The target is a GIY-YIG nuclease family protein from Bacteroidota.

Target sequence: MNFYVYIIYSTSRNIFYTGISTNPIKRLQYHNNAKDGFTSHGRPWQLLWSTYIGSRSDAEALEKKIKNLSQQRKIHFMKKYHDGIYDAELFNSLKS

Starting nanobody, numbered sequentially along the chain: QVQLQESGGGLVQAGGSLRLSCTASGRTSSINAMGWFRQAPGKDREFVAAILLKIVITDNAGSVKGRFTISRDNAKNTVYLQMNSLKPEDTAVYYCAAGRRSTVYSVSDYDYWGQGTQVTVSS

Here is the predicted structure of the unmutated complex.
Amino acid sequence: MNFYVYIIYSTSRNIFYTGISTNPIKRLQYHNNAKDGFTSHGRPWQLLWSTYIGSRSDAEALEKKIKNLSQQRKIHFMKKYHDGIYDAELFNSLKS
Amino acid sequence: QVQLQESGGGLVQAGGSLRLSCTASGRTSSINAMGWFRQAPGKDREFVAAILLKIVITDNAGSVKGRFTISRDNAKNTVYLQMNSLKPEDTAVYYCAAGRRSTVYSVSDYDYWGQGTQVTVSS
């Protein structure tokens, strides 16, 4: 399977969510239509960072590591792995 | 700031094919998504297809899945809509749209719009 790890950002709540998907575009729509669960309270969400991984198990491993980071450490992670930054304008707004 | 120019519309028989093109110019570095919408007479604009440009991930409306394909030209600021197996119900003005964010399914997700190109499918 062709899994991506992604980080989405809630503009309404100023929080991050990390997940995996074979299609981040469809998964983002799922989060923005969610009626329950964690992400329903943070709508609307935008794609902030994403990287292709490949296998589900490797994607799950990276997802777990990112989920364990504080918000500030997630920002440092994205700075370090800046090739995954999808929305540079949004990301730069978070650093200020 | 960003201008979009569609081309490739026209008249085609049912079962035929067309390829639409949309070229973006201006301050295109801020564009993260592009998409196609269509509007039939008396109806609202409806989502057709979208692409997240930097990771080249696409999705299509259910009504055109398997028949329409969105793609991009990496060397040009151009996206395409390949429309195959056209039906009379595909008749509409097709609009190219570009957005600065990553949400793609609603008209309100897009910041810039082209003027539209007519596609007419005759039986």
């Amino acid at each position: 399977m062709n899994f991506y790890v992604y980080i989405i950002y809630s503009t309404s709540r100023n929080i991050f969510y990390t997940g995996i998907s074979t299609n981040p575009i469809k998964r983002l729509q799922y989060h923005n239509n969610a009626k329950d669960g964690f992400t329903s309270h943070g709508r609307p969400w935008q794609l902030l960072w994403s990287t292709y991984i490949g296998s589900r198990s490797d994607a799950e491993a990276l997802e777990k590591k990112i989920k364990n980071l504080s918000q500030q450490r997630k920002i440092h992670f994205m700075k370090k792995y800046h090739d995954g930054i999808y929305d540079a304008e949004l990301f730069n707004s978070l650093k200020s | 700031q960003v201008q979009l120019q569609e081309s490739g519309g026209g008249l085609v028989q049912a079962g035929g094919s067309l390829r639409l093109s949309c070229t973006a110019s201006g301050r295109t570095s801020s564009i993260n998504a592009m998409g196609w919408f269509r509007q039939a007479p008396g109806k609202d604009r409806e989502f057709v297809a979208a692409i997240l440009l930097k990771i080249v991930i696409t999705d299509n409306a259910g009504s055109v899945k398997g028949r329409f394909t969105i793609s991009r030209d990496n060397a040009k600021n151009t996206v395409y809509l390949q429309m195959n197996s056209l039906k009379p119900e595909d008749t509409a003005v097709y609009y190219c749209a570009a957005g600065r964010r990553s949400t793609v399914y609603s008209v309100s997700d897009y910041d810039y719009w082209g003027q539209g190109t007519q596609v007419t499918v005759s039986s």

All structures and outcomes here are computed predictions, with no experimental check behind them.

The first variant makes the replacements L53G in CDR2 and S102R in CDR3. Predicted verdict: strongly destabilizing for binding. In the starting binder, the L53 backbone hydrogen-bonds to target Y86, while S102 hydrogen-bonds to target Q46 and the L47 backbone. The variant cannot be placed reliably. Arginine may be too large for the serine's site, though the two effects cannot be separated. The starting design remains the incumbent.

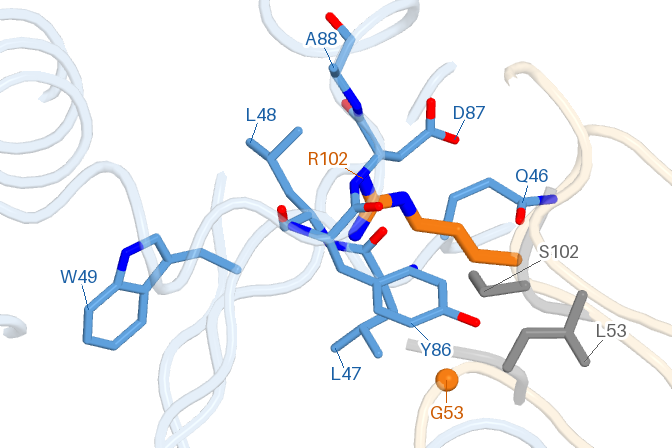
S102R and L53G laid onto the earlier pose near target Q46, L47 and Y86, with old side chains gray, new ones orange and target residues blue. The close-ups each come from a single predicted structure, whose polar contacts are dashed; only those that persist from model to model count as bonds in the text.

According to the prediction, N32S, I57V and Y105R together make the binder much worse at holding the target. Each CDR has a contact altered: N32 with target Y86, I57 with target Y4, P24 and I25, and Y105 with target Q29. No dependable complex emerges to show which matters most.

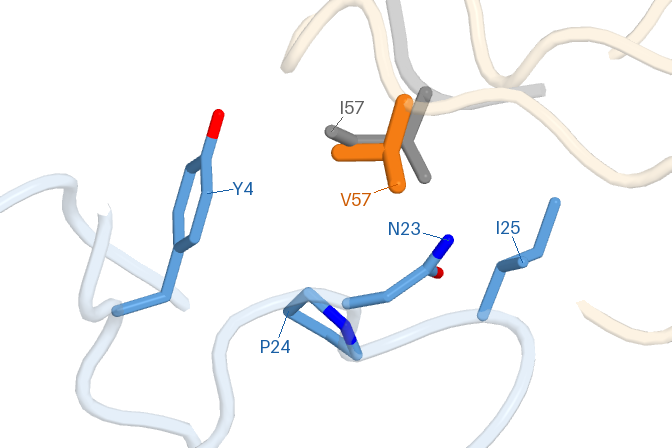
I57V beside target Y4, N23, P24 and I25.

L52T, I57W and R101Y: about the same predicted binding. T52 keeps target I25 but loses Y86, and W57 shifts from target Y4 and P24 toward K26 and Q29. Y101 still lies against target Q46 but gives up the salt bridges to D87 and E89. Those bridges may be dispensable, or new packing may offset their loss. The incumbent stays.

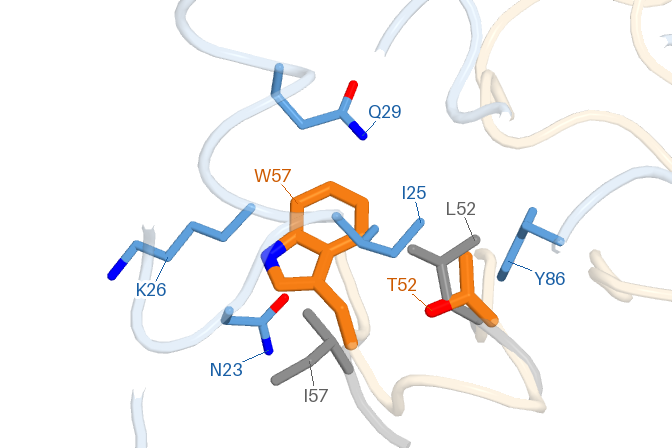
I57W and L52T near target I25, K26, Q29 and Y86, with the old binder laid onto the new pose.

The next change is S102K alone. Predicted verdict: strongly destabilizing for binding. The serine nestles against target L47 and Y86 while making its hydrogen bonds, and with lysine no convincing binding mode is found. A long, charged side chain probably does not fit this snug polar site, which would also account for the arginine variant.

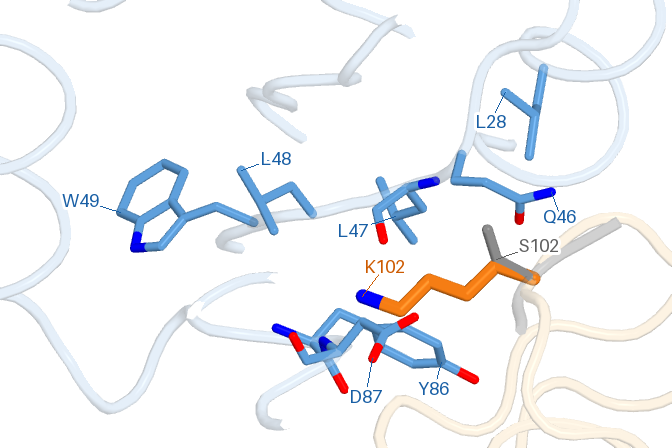
S102K laid onto the earlier pose, among target Q46, L47 and Y86.

In the prediction, I55W leaves the binder worse at holding the target. The CDR2 tryptophan retains target Y86 and reaches S50. However, binder K54 moves its hydrogen bond from the backbone of target Y86 to that of D83, and binder R101 loses its salt bridge to target E89. The bulky ring seems to unsettle the wider interface.

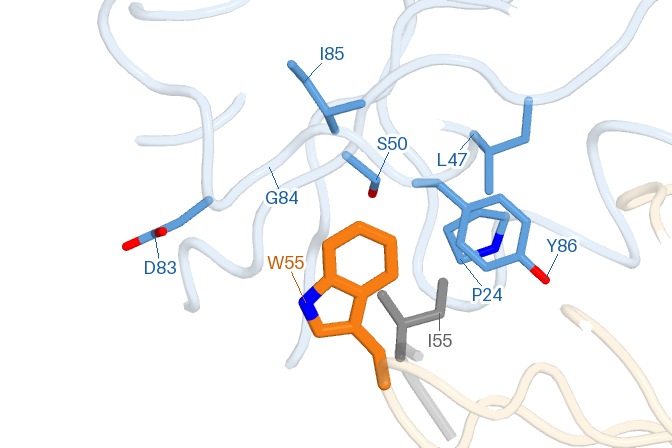
I55W near target S50, D83 and Y86.

I57G with D59H: a far worse binder, as modelled. Glycine removes the side chain resting on target Y4, P24 and I25, and histidine removes the negative charge paired with target K26. Losing both CDR2 contacts plausibly explains why no trustworthy pose results.

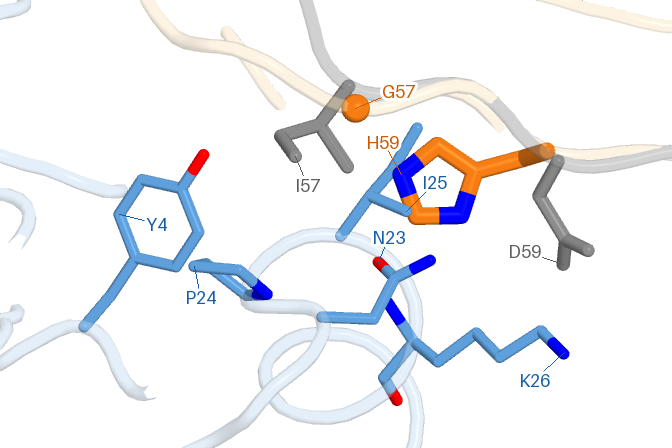
D59H and I57G laid onto the earlier pose, near target Y4, P24, I25 and K26.

The next variant combines N32L, I55L and T58S. Predicted verdict: stabilizing for binding. L32 preserves the backbone hydrogen bond to target Y86 and adds packing against D87. L55 touches target S50 as well as Y86, and S58 keeps the backbone bond to target N23. The added packing may outweigh the salt bridge lost between binder R101 and target D87, but no single replacement can take the credit. All three enter the new incumbent.

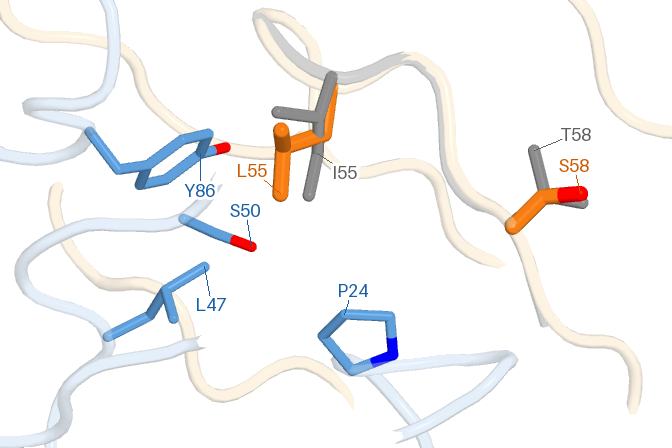
I55L and T58S with target P24, L47, S50 and Y86.

According to the prediction, A33P makes the binder much worse at holding the target. This CDR1 alanine only grazes target Y86, so its contacts do not explain the result, and the variant's placement is uncertain. Proline may distort the backbone next to binder L32, which bonds to that same tyrosine.

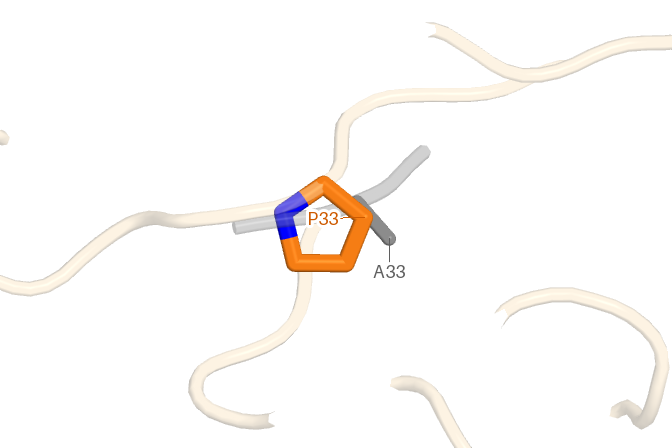
A33P, with no target residue near enough to be drawn.

I57Q: a worse binder in the prediction. Glutamine gains a hydrogen bond to target Y4 but loses contact with I25, and the backbone bond from binder S58 to target N23 disappears. A polar group appears to be a poor trade for hydrophobic cover of target I25.

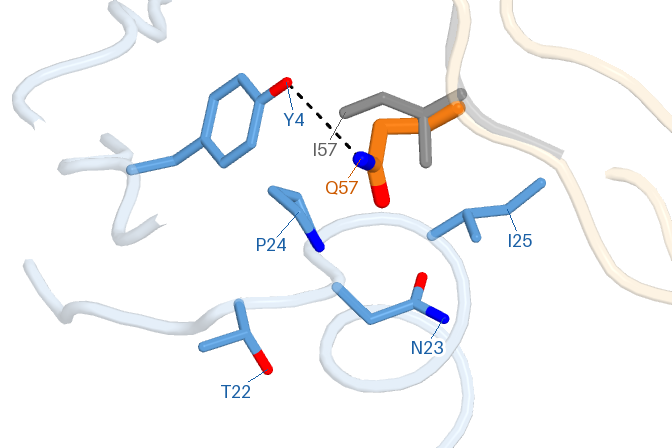
I57Q among target Y4, N23, P24 and I25.

For Y105F, the predicted verdict is destabilizing for binding. Both rings lie against target Q29 from this CDR3 position, so the contacts offer no explanation. The tyrosine hydroxyl may suit the polar surroundings, although no hydrogen bond is identified.

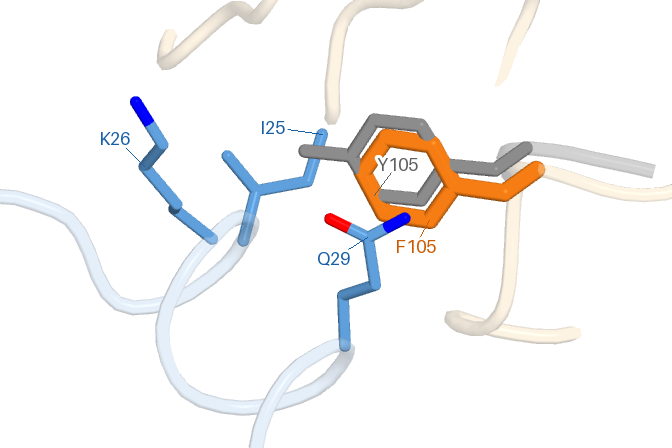
Y105F beside target I25, K26 and Q29.

The prediction has S30D, L52Y and D59V making the binder much worse at holding the target. No reliable arrangement is found, and each replacement is a possible cause. D30 puts a negative charge near target E89, Y52 adds bulk where leucine meets target I25 and Y86, and V59 cannot form the salt bridge to target K26.

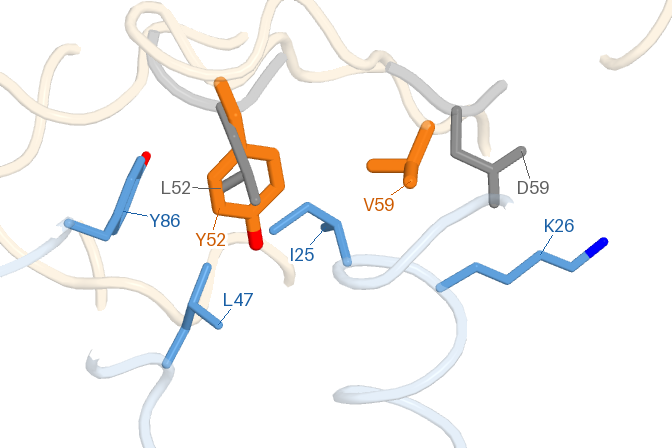
L52Y and D59V near target I25, K26 and Y86.

D59E: a worse binder, as computed. Glutamate keeps the charge and touches target I25 and K26, yet the salt bridge is gone. Binder S58 also loses its bond to target N23, and binder V104 leaves target I25. The extra methylene seems to shift the surrounding fit.

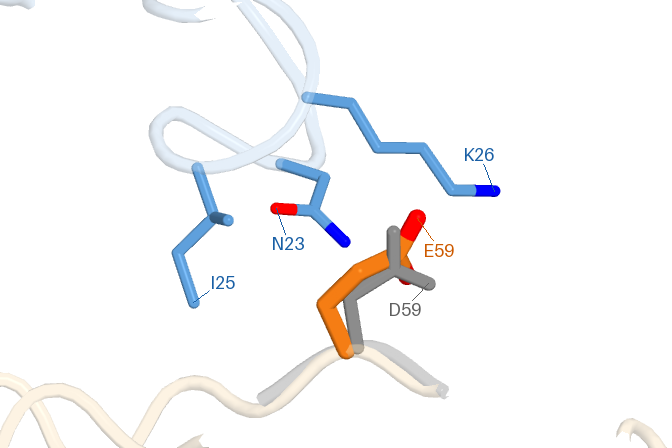
D59E beside target N23, I25 and K26.

The next variant pairs V56P with R101K. Predicted verdict: stabilizing for binding. V56 has no lasting target contact, whereas proline brushes target Y4. Lysine settles against target Q46, which the incumbent's arginine only skims. Binder K54 loses a hydrogen bond to the target I85 backbone, and binder L55 leaves target S50. The contacts do not clearly explain the gain, though proline may steady CDR2. Both replacements are carried forward.

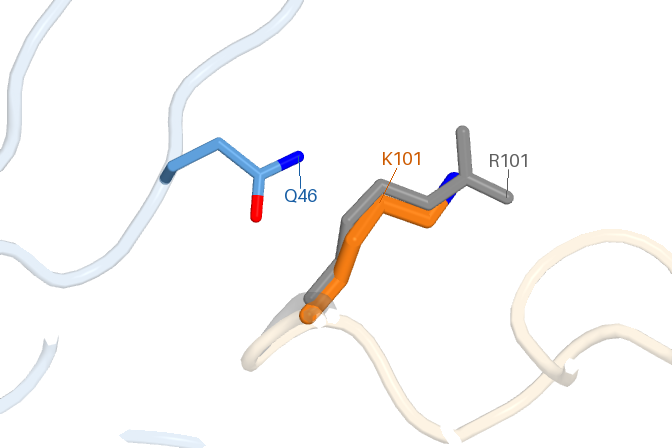
R101K beside target Q46.

According to the prediction, I57V and K101R make the binder no better or worse at holding the target. Valine covers the same target Y4, P24 and I25 as isoleucine, and arginine meets target Q46 as lysine does. Binder P56 gains a backbone hydrogen bond to target Y4 without evident benefit. Both conservative replacements appear tolerated, at least together, and the incumbent stays.

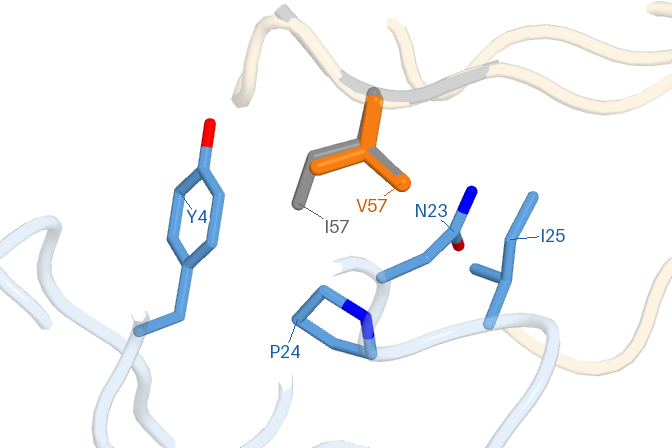
I57V against target Y4, N23, P24 and I25.

S58T, S102T and V104P: a far worse predicted binder. The variant has no credible docked position. Threonine adds a methyl group where S102 sits against target L47 and Y86, and proline constrains CDR3 where V104 meets target I25. These are likelier causes than S58T, which restores the starting residue, but none is isolated.

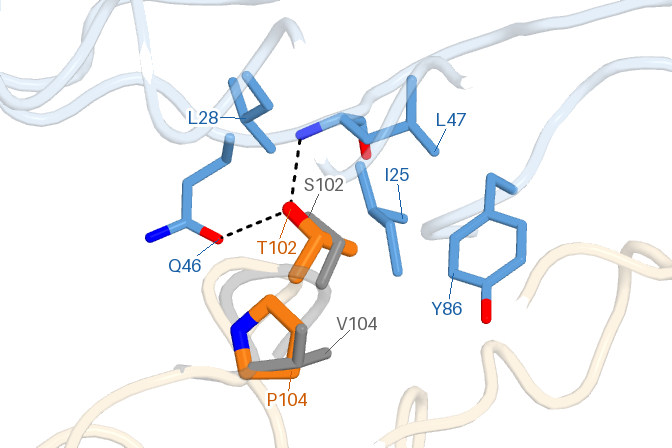
S102T and V104P near target I25, Q46, L47 and Y86.

The next change is L52S. Predicted verdict: stabilizing for binding. Leucine lies against target I25 and Y86, whereas serine keeps only Y86 and forms a hydrogen bond to it. That bond, or relief of crowding, seems to outweigh losing both the binder L53 backbone bond to target Y86 and the binder D59 salt bridge to target K26. This variant becomes the incumbent.

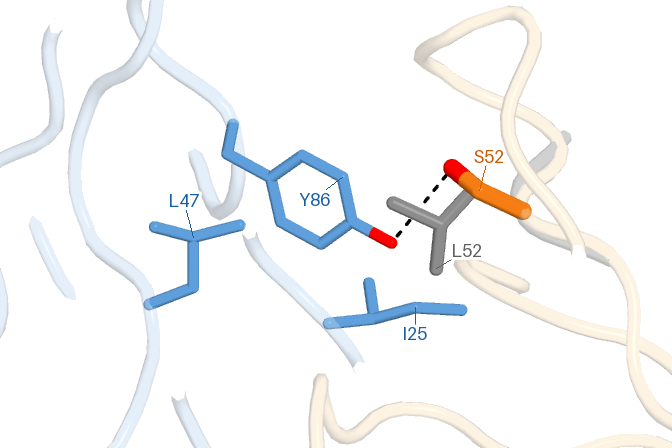
L52S with target I25, L47 and Y86.

The best design overall carries N32L, L52S, I55L, V56P, T58S and R101K. It is predicted to bind far better than the starting nanobody, and its interface is modelled with confidence.

Final sequence: QVQLQESGGGLVQAGGSLRLSCTASGRTSSILAMGWFRQAPGKDREFVAAISLKLPISDNAGSVKGRFTISRDNAKNTVYLQMNSLKPEDTAVYYCAAGRKSTVYSVSDYDYWGQGTQVTVSS

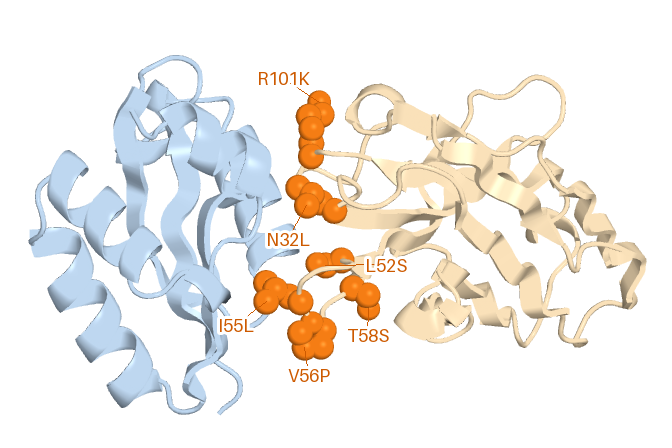
The final complex, with the target pale blue, the binder pale orange and side chains that differ from the start as orange spheres.

The predictions favor a binder that surrounds target Y86. Binder L32, K54, L55 and S102 pack around it, while the L32 backbone and a small polar serine at 52 supply hydrogen bonds. Leucine suits positions 32 and 55, though the two were only tested together and alongside T58S. Position 102 is best left as serine, bonded to target Q46 and the L47 backbone, since every variant replacing it fares far worse.

Around target Y4, P24 and I25, the predictions favor a hydrophobic binder residue at 57, such as isoleucine or valine, supported by V104 on target I25 and the backbone bond from position 58 to target N23. Aspartate is preferred at 59, next to target K26, even though the salt bridge itself is not essential. Tyrosine is preferred at 105, against target Q29. Position 101 appears permissive.

The replacements to avoid, on these predictions, are long basic side chains at 102, tryptophan at 55, glutamine at 57, and even the conservative glutamate at 59 or phenylalanine at 105. Proline depends on its site: it belongs to an improved variant at 56, is suspect at 104 and is strongly disfavored at 33.